# A minibinder at the strand edge of a CinA family protein

The surface that this binder covers, on a CinA family protein from *Agrococcus*, has three parts: a β-strand whose backbone is available for hydrogen bonding, a loop leading into that strand, and a neighbouring patch of aliphatic side chains supplied largely by helices.

Target sequence: MPDFDEDLQERIARRVQEDGLSVGVAESLTGGLLTDALATSEGSGEWLRGGIVAYGTEVKRSLLAVDGPVISRECATQMADAARRLLGADVGLGITGVGGPDRQEGQPVGTVLIACATPDGSIAEEHAFDGDAPEIVDASVEHGMRVLLRALDGAQEVRHG

Starting binder, 63 residues: MEDYEGAVVFRAQNRKKGISIYILDDGKTYILVVYDKNGKELEEVVFDDFEDAVDEFREVLRR

Predicted complex (target, then binder):
């Protein structure tokens, strides 16, 4: 069930603005839709540095410094780190996965890896979404925003703990 | 993107600079194109080697 603050974009925007943080995004399967979702927030021009879409393994290696399998937690983390570096952002959000129609690197369609890197550390999550390609992309965008919010919350806990 | 041949293999939107950068692969060359926020083309450079297009991309972001 939703809580009374149902708009993920509003919660993210409030948190980054309160902490004075900027955000950059690196995407593959979501094709820029995660960046677009964050951009809908009023005031996003102050904190959202933009987004990167990179297709294919060689592009990820050369431009985003990915050095292993692209369907992996490590790749998502490296993409998040690259977004921080290339866009000059405090926080990087990276997302890679198998949107279909075929499996990739032996991983089934719906396998999605999401990472968020902050100055205090990084988190990475693996998800297995059901549905067709648009449904997988929609779920990936939603969970990308949830990972970002969790990483922002985790940074505060570390500072107080 | 106007009438460029090839597949887009990379794009970056830098909202602070108000630009979007594309790299296209047409099977023979790599084409780097920069647009402003209104879609006006600011730069177009063709490279034989992907690493040269990567270097120009990084330079555009530094400007």
């Amino acid at each position: 069930m939703p809580d009374f603050d149902e708009d993920l974009q509003e919660r993210i925007a409030r948190r980054v603005q309160e902490d004075g943080l900027s955000v950059g995004v690196a995407e593959s399967l979501t094709g820029g839709l995660l960046t677009d979702a964050l951009a809908t927030s009023e005031g996003s021009g102050e904190w959202l540095r933009g987004g990167i879409v990179a297709y294919g393994t060689e592009v990820k290696r050369s431009l985003l410094a990915v050095d292993g399998p692209v369907i992996s937690r490590e790749c998502a983390t490296q993409m998040a780190d690259a977004a921080r570096r290339l866009l000059g952002a405090d926080v990087g959000l990276g997302i890679t996965g198998v949107g279909g129609p075929d499996r990739q690197e032996g991983q089934p369609v719906g396998t999605v890896l999401i990472a968020c890197a902050t100055p205090d550390g990084s988190i990475a999550e693996e998800h297995a979404f059901d549905g067709d390609a648009p449904e997988i992309v929609d779920a990936s965008v939603e969970h990308g925003m949830r990972v970002l919010l969790r990483a922002l919350d985790g940074a505060q806990e570390v500072r107080h703990g | 993107m106007e009438d460029y041949e090839g597949a887009v293999v990379f794009r970056a939107q830098n909202r602070k600079k108000g630009i979007s950068i594309y790299i296209l692969d047409d099977g023979k060359t790599y084409i780097l194109v920069v647009y402003d926020k209104n879609g006006k083309e600011l730069e177009e450079v063709v490279f034989d080697d992907f690493e040269d297009a990567v270097d120009e991309f990084r330079e555009v972001l530094r400007r």

The binder's first strand pairs with the target strand, with binder Val9, Arg11 and Gln13 making backbone hydrogen bonds to target Tyr55, Val53 and Gly51, respectively. Binder Arg15 and Lys16 meet the target loop, while the binder's helix lies across target Val59, Ser62, Leu63 and Leu86.

All structures and effects on binding described here are a prediction model's estimates, presumably reasonable but not measured. Each candidate makes substitutions in the reference, the best binder so far, and is compared with it. Substitutions carry forward only when a candidate becomes the reference.

## 1. Val9 to Met, Arg15 to Lys

With Val9 changed to Met and Arg15 to Lys, predicted affinity falls. In the reference, Val9 rests against target Val59, while Arg15 lies along target Leu48, Arg49 and Gly50 and hydrogen-bonds to target Ser44. The candidate cannot be placed reliably on the target, so its contacts are unknown, and either substitution could be responsible.

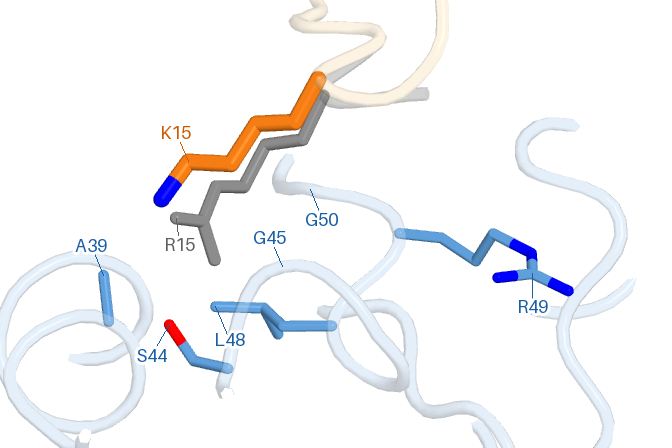
Arg15 to Lys, overlaid on the reference pose near target Ser44, Leu48 and Arg49, with the old side chain gray, the new one orange and target residues blue. The close-ups each come from a single predicted structure, whose polar contacts are dashed; the text counts only contacts that most of the models share.

## 2. Arg15 to Glu

Changing Arg15 to Glu alone is predicted to be strongly deleterious. No dependable binding arrangement emerges. Unlike arginine, a carboxylate cannot donate hydrogen bonds, and it may sit poorly among the backbone carbonyls of the target loop, despite the positive charge of target Arg49 nearby.

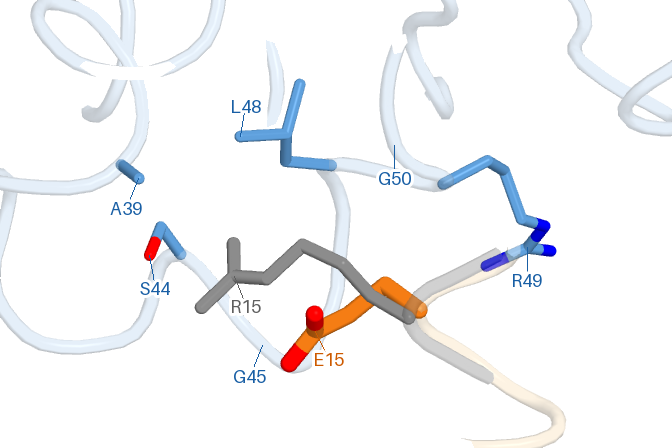
Arg15 to Glu, overlaid on the reference pose beside target Ser44, Leu48, Arg49 and Gly50.

## 3. Gln13 to Ala, Arg15 to Gln

The candidate combining Gln13 to Ala with Arg15 to Gln is expected to be a much weaker binder. In the reference, these residues secure one end of the pairing through backbone bonds to target Gly51 and Arg49. Both replacements could in principle keep those bonds, but the candidate's placement is uncertain, and the contacts cannot apportion the loss.

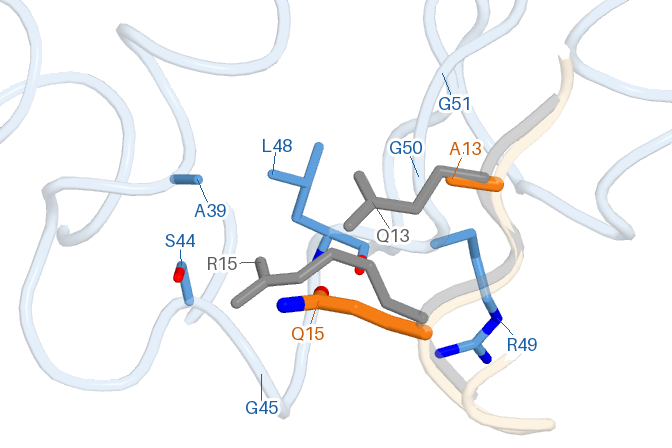
Gln13 to Ala and Arg15 to Gln, overlaid on the reference pose near target Ser44, Arg49 and Gly51.

## 4. Phe10 to Trp

Predicted affinity falls sharply when Phe10, in the first strand, is changed to Trp. The phenyl ring fits among target Ile52, Ala54, Val59 and Leu63, whereas the tryptophan candidate has no trustworthy position. The larger indole is probably too bulky to fit there while the two strands stay paired.

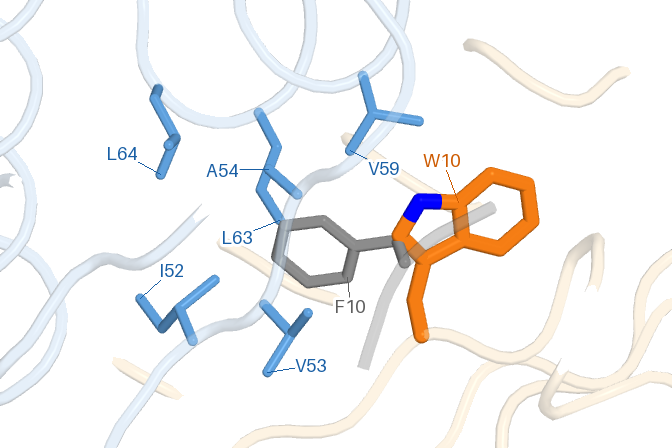
Phe10 to Trp, with target Ile52, Ala54, Val59 and Leu63.

## 5. Phe10 to Met

Changing Phe10 to Met makes predicted affinity rise sharply, and this candidate becomes the reference. Of the ring's partners, methionine keeps only target Val59. Elsewhere, binder Ala12 now meets target Ile52, binder Arg15 bonds to the backbone of target Leu48, and binder Arg58 reaches target Leu86. Binder Val9 and Phe57 lose their packing against target Val59 and Leu86, respectively.

A slimmer, more flexible side chain plausibly lets the surrounding interface settle more comfortably. A residue can therefore touch less of the target and still improve the design.

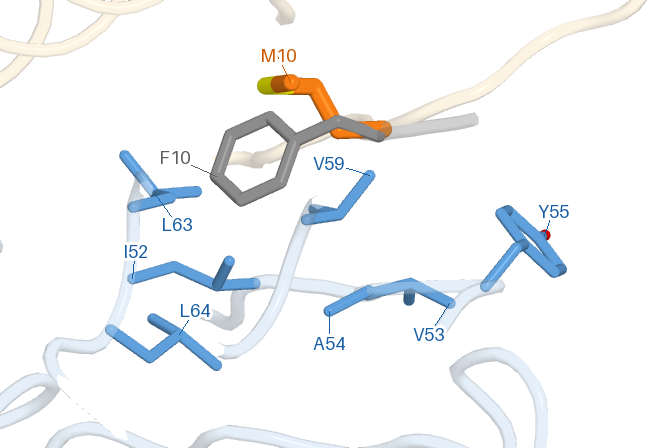
Phe10 to Met, with target Ile52, Ala54, Val59 and Leu63.

## 6. Val9 to Ala, Asn14 to Asp

Together, Val9 to Ala and Asn14 to Asp are predicted to be neutral. Val9 now only grazes target Tyr55 and Val59, and alanine makes similarly faint contact. Binder position 14, in the loop, brushes target Arg49 and Leu87 with either side chain, and the aspartate forms no salt bridge. Neither position seems to have much to lose, and the separation of binder Leu61 from target Ile52 has no evident cost.

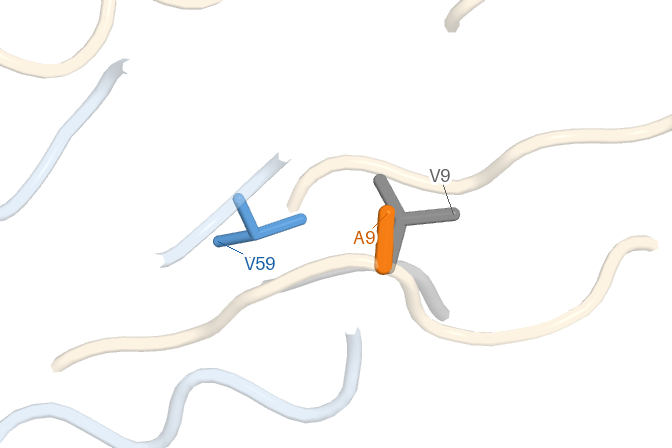
Val9 to Ala, beside target Val59.

## 7. Val9 to Ile, Arg58 to Lys

Val9 to Ile with Arg58 to Lys is expected to give a stronger binder, which becomes the reference. Ile9 makes a clear backbone hydrogen bond to target Tyr55 and leans on target Val59. In the binder helix, Lys58 preserves arginine's bond to the backbone of target Ser62 and its contact with target Leu86, and adds target Leu63. Binder Met10 also reaches that leucine.

Isoleucine offers more hydrophobic surface while keeping the β-branching that suits a strand, and lysine's methylene groups can lie against leucines. Either change, or both, may supply the gain.

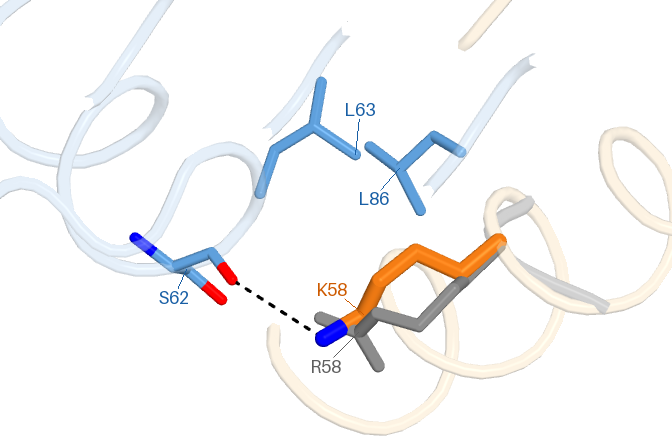
Arg58 to Lys, with target Ser62, Leu63 and Leu86.

## 8. Arg11 to Lys, Gln13 to Arg, Asn14 to Thr, Arg15 to Gln

The combination of Arg11 to Lys, Gln13 to Arg, Asn14 to Thr and Arg15 to Gln is predicted to be beneficial, and all four pass into a new reference. Lys11 retains the bonds to the backbones of target Gly31 and Val53, Arg13 stays paired with target Gly51, and Thr14 remains peripheral. Gln15 gives up most of arginine's contacts, but keeps the bond to the backbone of target Leu48 and lies against target Gly45.

Binder Lys16 moves away from target Arg49, possibly relieving repulsion between like charges, and binder Arg62 leaves target Leu86. No single substitution can be credited. Gln15 also appears in the poorly faring candidate 3, which suggests that its neighbours matter.

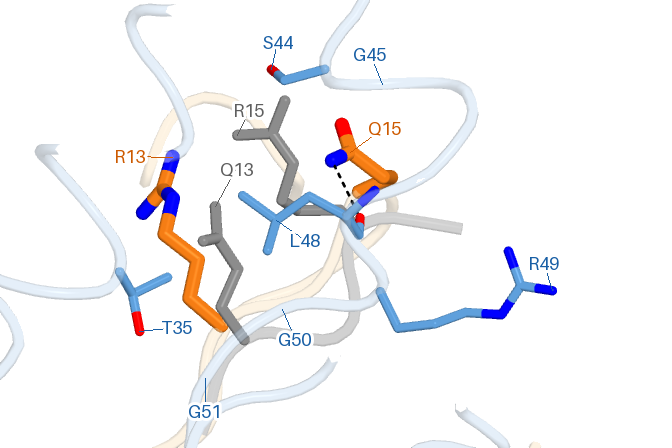
Gln13 to Arg and Arg15 to Gln, with target Ser44, Gly45, Leu48, Arg49 and Gly51.

## 9. Val8 to Thr, Ile9 to Glu

On changing Val8 to Thr and Ile9 to Glu, predicted affinity falls steeply. Binder position 8 only skims target Tyr55 in either form. Glu9, however, loses both the backbone bond to target Tyr55 and the close fit against target Val59. Binder Leu61 also leaves target Leu86 and Leu87, while binder Gln15 rearranges along the target loop. A charge placed beside a hydrophobic surface is the likelier cause, although it is not tested alone.

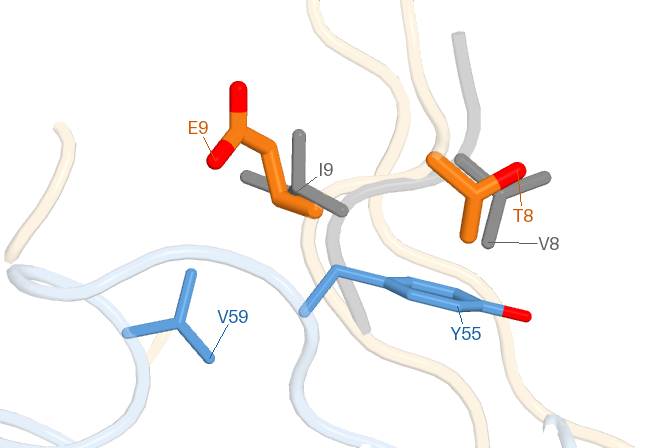
Val8 to Thr and Ile9 to Glu, with target Tyr55 and Val59.

## 10. Ile9 to Leu, Lys11 to Tyr, Ala12 to Val, Leu61 to Val

A much weaker binder is expected from Ile9 to Leu, Lys11 to Tyr, Ala12 to Val and Leu61 to Val together. The first three lie in the pairing strand, and in the reference both Ala12 and the helix residue Leu61 touch target Ile52. Enlarging one and shortening the other could spoil that fit, and tyrosine may be a poor substitute near target Gly31. Without a reliable complex, these remain conjectures.

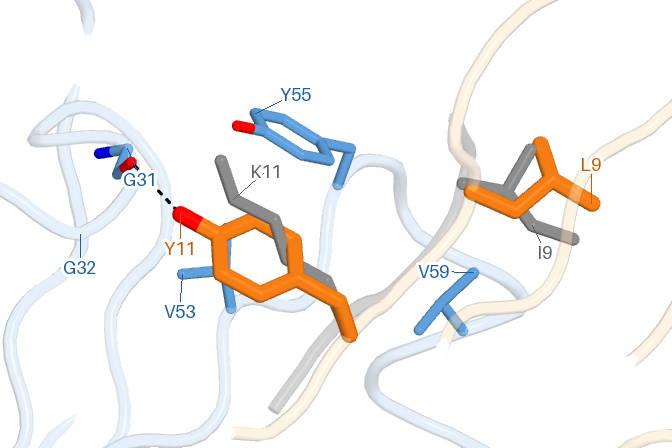
Ile9 to Leu and Lys11 to Tyr, with target Gly31, Val53, Tyr55 and Val59.

## 11. Ile9 to Tyr, Lys11 to Met, Arg13 to Tyr, Phe50 to Glu

Ile9 to Tyr, Lys11 to Met, Arg13 to Tyr and Phe50 to Glu are jointly predicted to be highly deleterious. The binder is left without a well-defined placement. Besides altering the paired strand, the candidate removes the ring of binder Phe50 from target Glu58, Val59 and Ser62. A glutamate there could sacrifice hydrophobic contact and repel target Glu58, though its share of the loss is unknown.

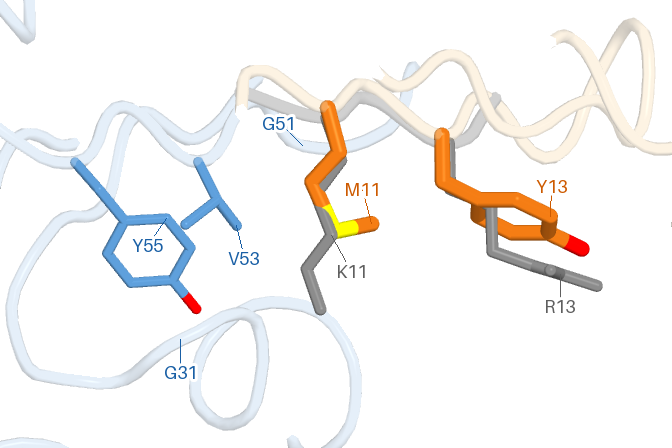
Lys11 to Met and Arg13 to Tyr, overlaid on the reference pose with target Gly31, Gly51, Val53 and Tyr55.

## 12. Lys17 to Met, Ile21 to Val, Glu51 to Gln, Ala53 to Thr

Predicted affinity holds about level with Lys17 to Met, Ile21 to Val, Glu51 to Gln and Ala53 to Thr. Of these binder residues, only Glu51 consistently engages the target, and its hydrogen bond to target Ser62 fades to a light touch with glutamine. Binder Leu61 also slips off target Leu86 and Leu87. These contacts appear dispensable here, unless another substitution compensates.

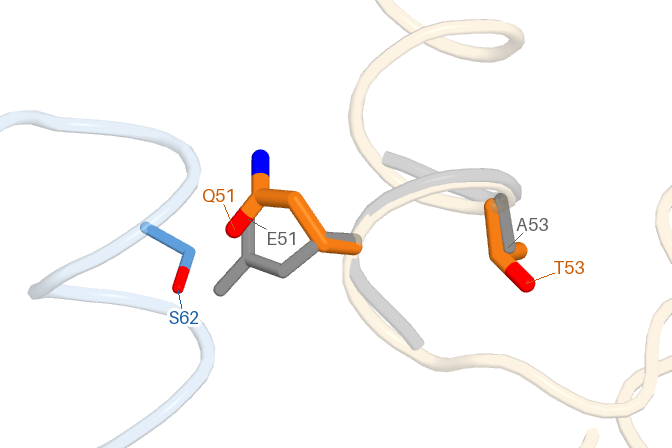
Glu51 to Gln and Ala53 to Thr, with target Ser62.

## 13. Val8 to Ile, Ala12 to Glu, Phe50 to Tyr, Glu51 to Tyr

With Val8 to Ile, Ala12 to Glu, Phe50 to Tyr and Glu51 to Tyr, the candidate is expected to be a far weaker binder. Its contacts cannot be assigned with confidence. Glu12 is a reasonable suspect, since it puts a larger, charged group where a methyl meets target Ile52. The two tyrosines might also crowd the binder helix against target Ser62, whereas position 8 has little contact to disturb.

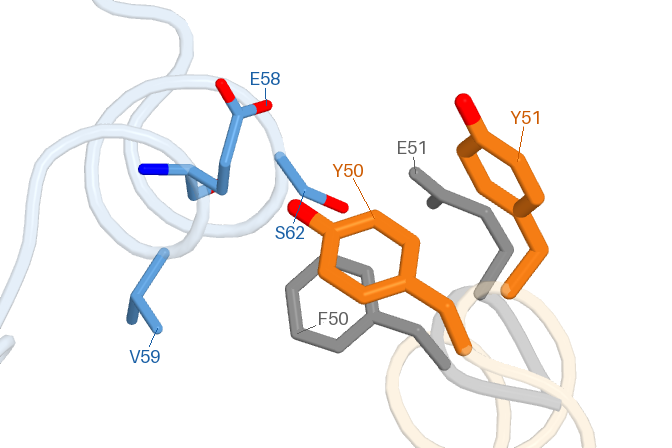
Phe50 to Tyr and Glu51 to Tyr, overlaid on the reference pose with target Glu58, Val59 and Ser62.

## 14. Met10 to Val, Ile23 to Arg

Pairing Met10 to Val with Ile23 to Arg is predicted to be neutral. Valine keeps contact with target Val59 but falls short of target Leu63. Arg23, in the binder's second strand, forms a salt bridge with target Glu58, where isoleucine has no lasting contact. Binder Lys11 loses its bond to target Gly31. From this candidate alone, the effects could be either small or mutually cancelling.

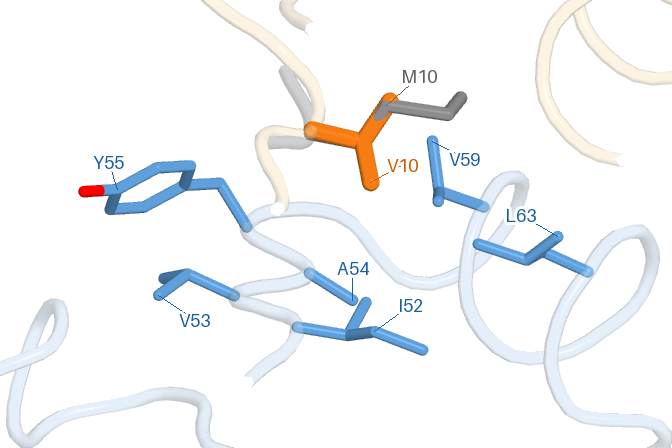
Met10 to Val, with target Ile52, Ala54, Val59 and Leu63.

## 15. Ile23 to Arg

Ile23 to Arg by itself leaves predicted affinity essentially unchanged. The salt bridge to target Glu58 forms again, but its attraction may only repay the cost of ordering and partly desolvating the side chains. This also implies that valine at binder position 10 costs little in candidate 14.

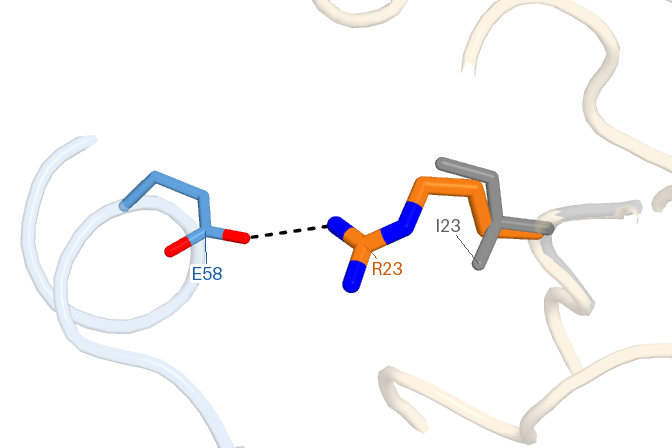
Ile23 to Arg, with target Glu58.

## 16. Glu41 to Leu

Changing Glu41 to Leu is expected to give neither a stronger nor a weaker binder. This binder loop position makes no persistent contact with either side chain, so the added hydrophobic surface presumably has nothing on the target to cover.

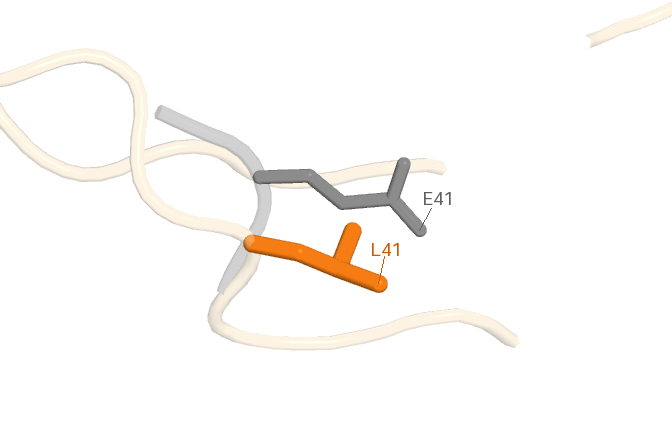
Glu41 to Leu, with no target residue near enough to be shown.

## 17. Asp3 to Thr, Ile23 to Arg

The predicted effect of Asp3 to Thr with Ile23 to Arg is neutral. Binder position 3, in a loop, has no stable target contact before or after, and this time Arg23 has none either. The outcome is similar with or without the salt bridge, which suggests that it is incidental.

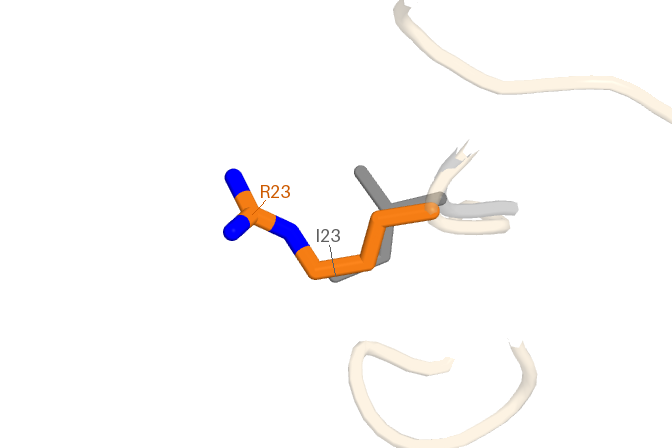
Ile23 to Arg, with no target residue close enough to appear.

## 18. Lys11 to Ile

When Lys11 is changed to Ile, predicted affinity falls greatly. Isoleucine still pairs with and rests against target Val53, but its side chain cannot donate a hydrogen bond to target Gly31. Binder Ala12 and Leu61 both lose target Ile52, and binder Gln15 trades its bond to target Leu48 for simple contact.

Candidate 14 loses the bond to target Gly31 without penalty, so that loss alone is an insufficient explanation. More probably, replacing a long, flexible, charged side chain with a branched hydrophobic one also disturbs how the adjoining strand sits.

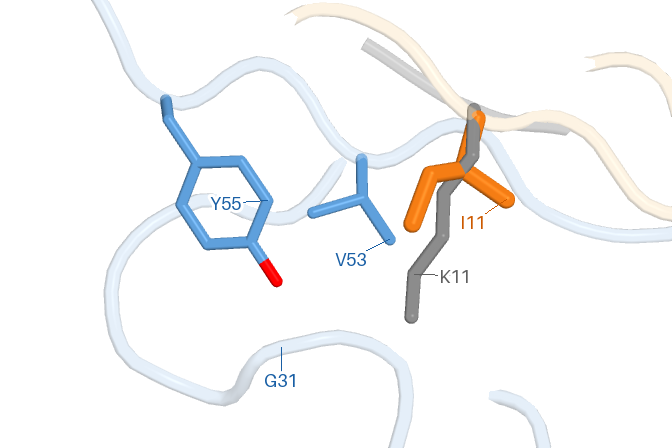
Lys11 to Ile, with target Gly31, Val53 and Tyr55.

## The resulting design

Candidate 8 is the best overall. It has a confidently modelled interface and is expected to be a much stronger binder than the starting design. It carries Phe10 to Met from candidate 5, Val9 to Ile and Arg58 to Lys from candidate 7, and its own Arg11 to Lys, Gln13 to Arg, Asn14 to Thr and Arg15 to Gln.

Final sequence: MEDYEGAVIMKARTQKKGISIYILDDGKTYILVVYDKNGKELEEVVFDDFEDAVDEFKEVLRR

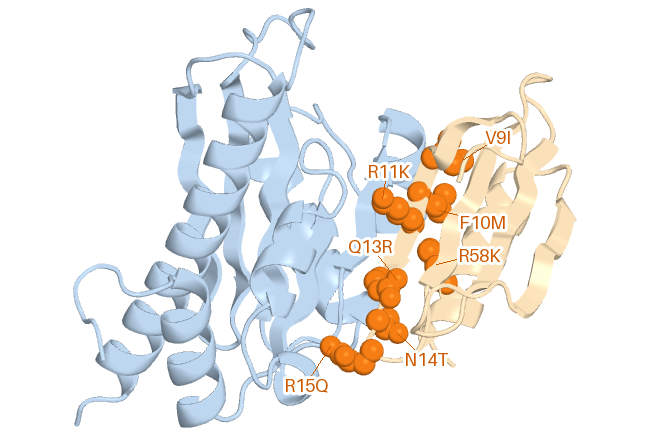
The whole final complex, with the target pale blue, the binder pale orange and side chains that differ from the start as orange spheres.

## What this target wants from a binder

The predictions favor a strand that pairs through binder positions 9, 11 and 13 with target Tyr55, Val53 and Gly51. Along it, they favor an aliphatic residue such as isoleucine at 9, methionine or apparently valine at 10, a long basic side chain at 11, and a small residue at 12 against target Ile52. The evidence is clearest at 10 and 11, where single substitutions isolate the effects. At binder position 15, arginine or, with suitable neighbours, glutamine can hydrogen-bond to the target loop.

In the favored helix, binder Phe50, Val54, Phe57, Leu61 and the aliphatic part of Lys58 cover target Val59, Leu63, Leu86 and Leu87, although none of these positions is varied alone.

The predictions argue against aromatic bulk at binder position 10, isoleucine at 11 and glutamate at 15. Glutamate at 9, 12 or 50 is also suspect, though seen only in combinations. A peripheral salt bridge to target Glu58 and changes away from the interface bring no predicted gain in affinity.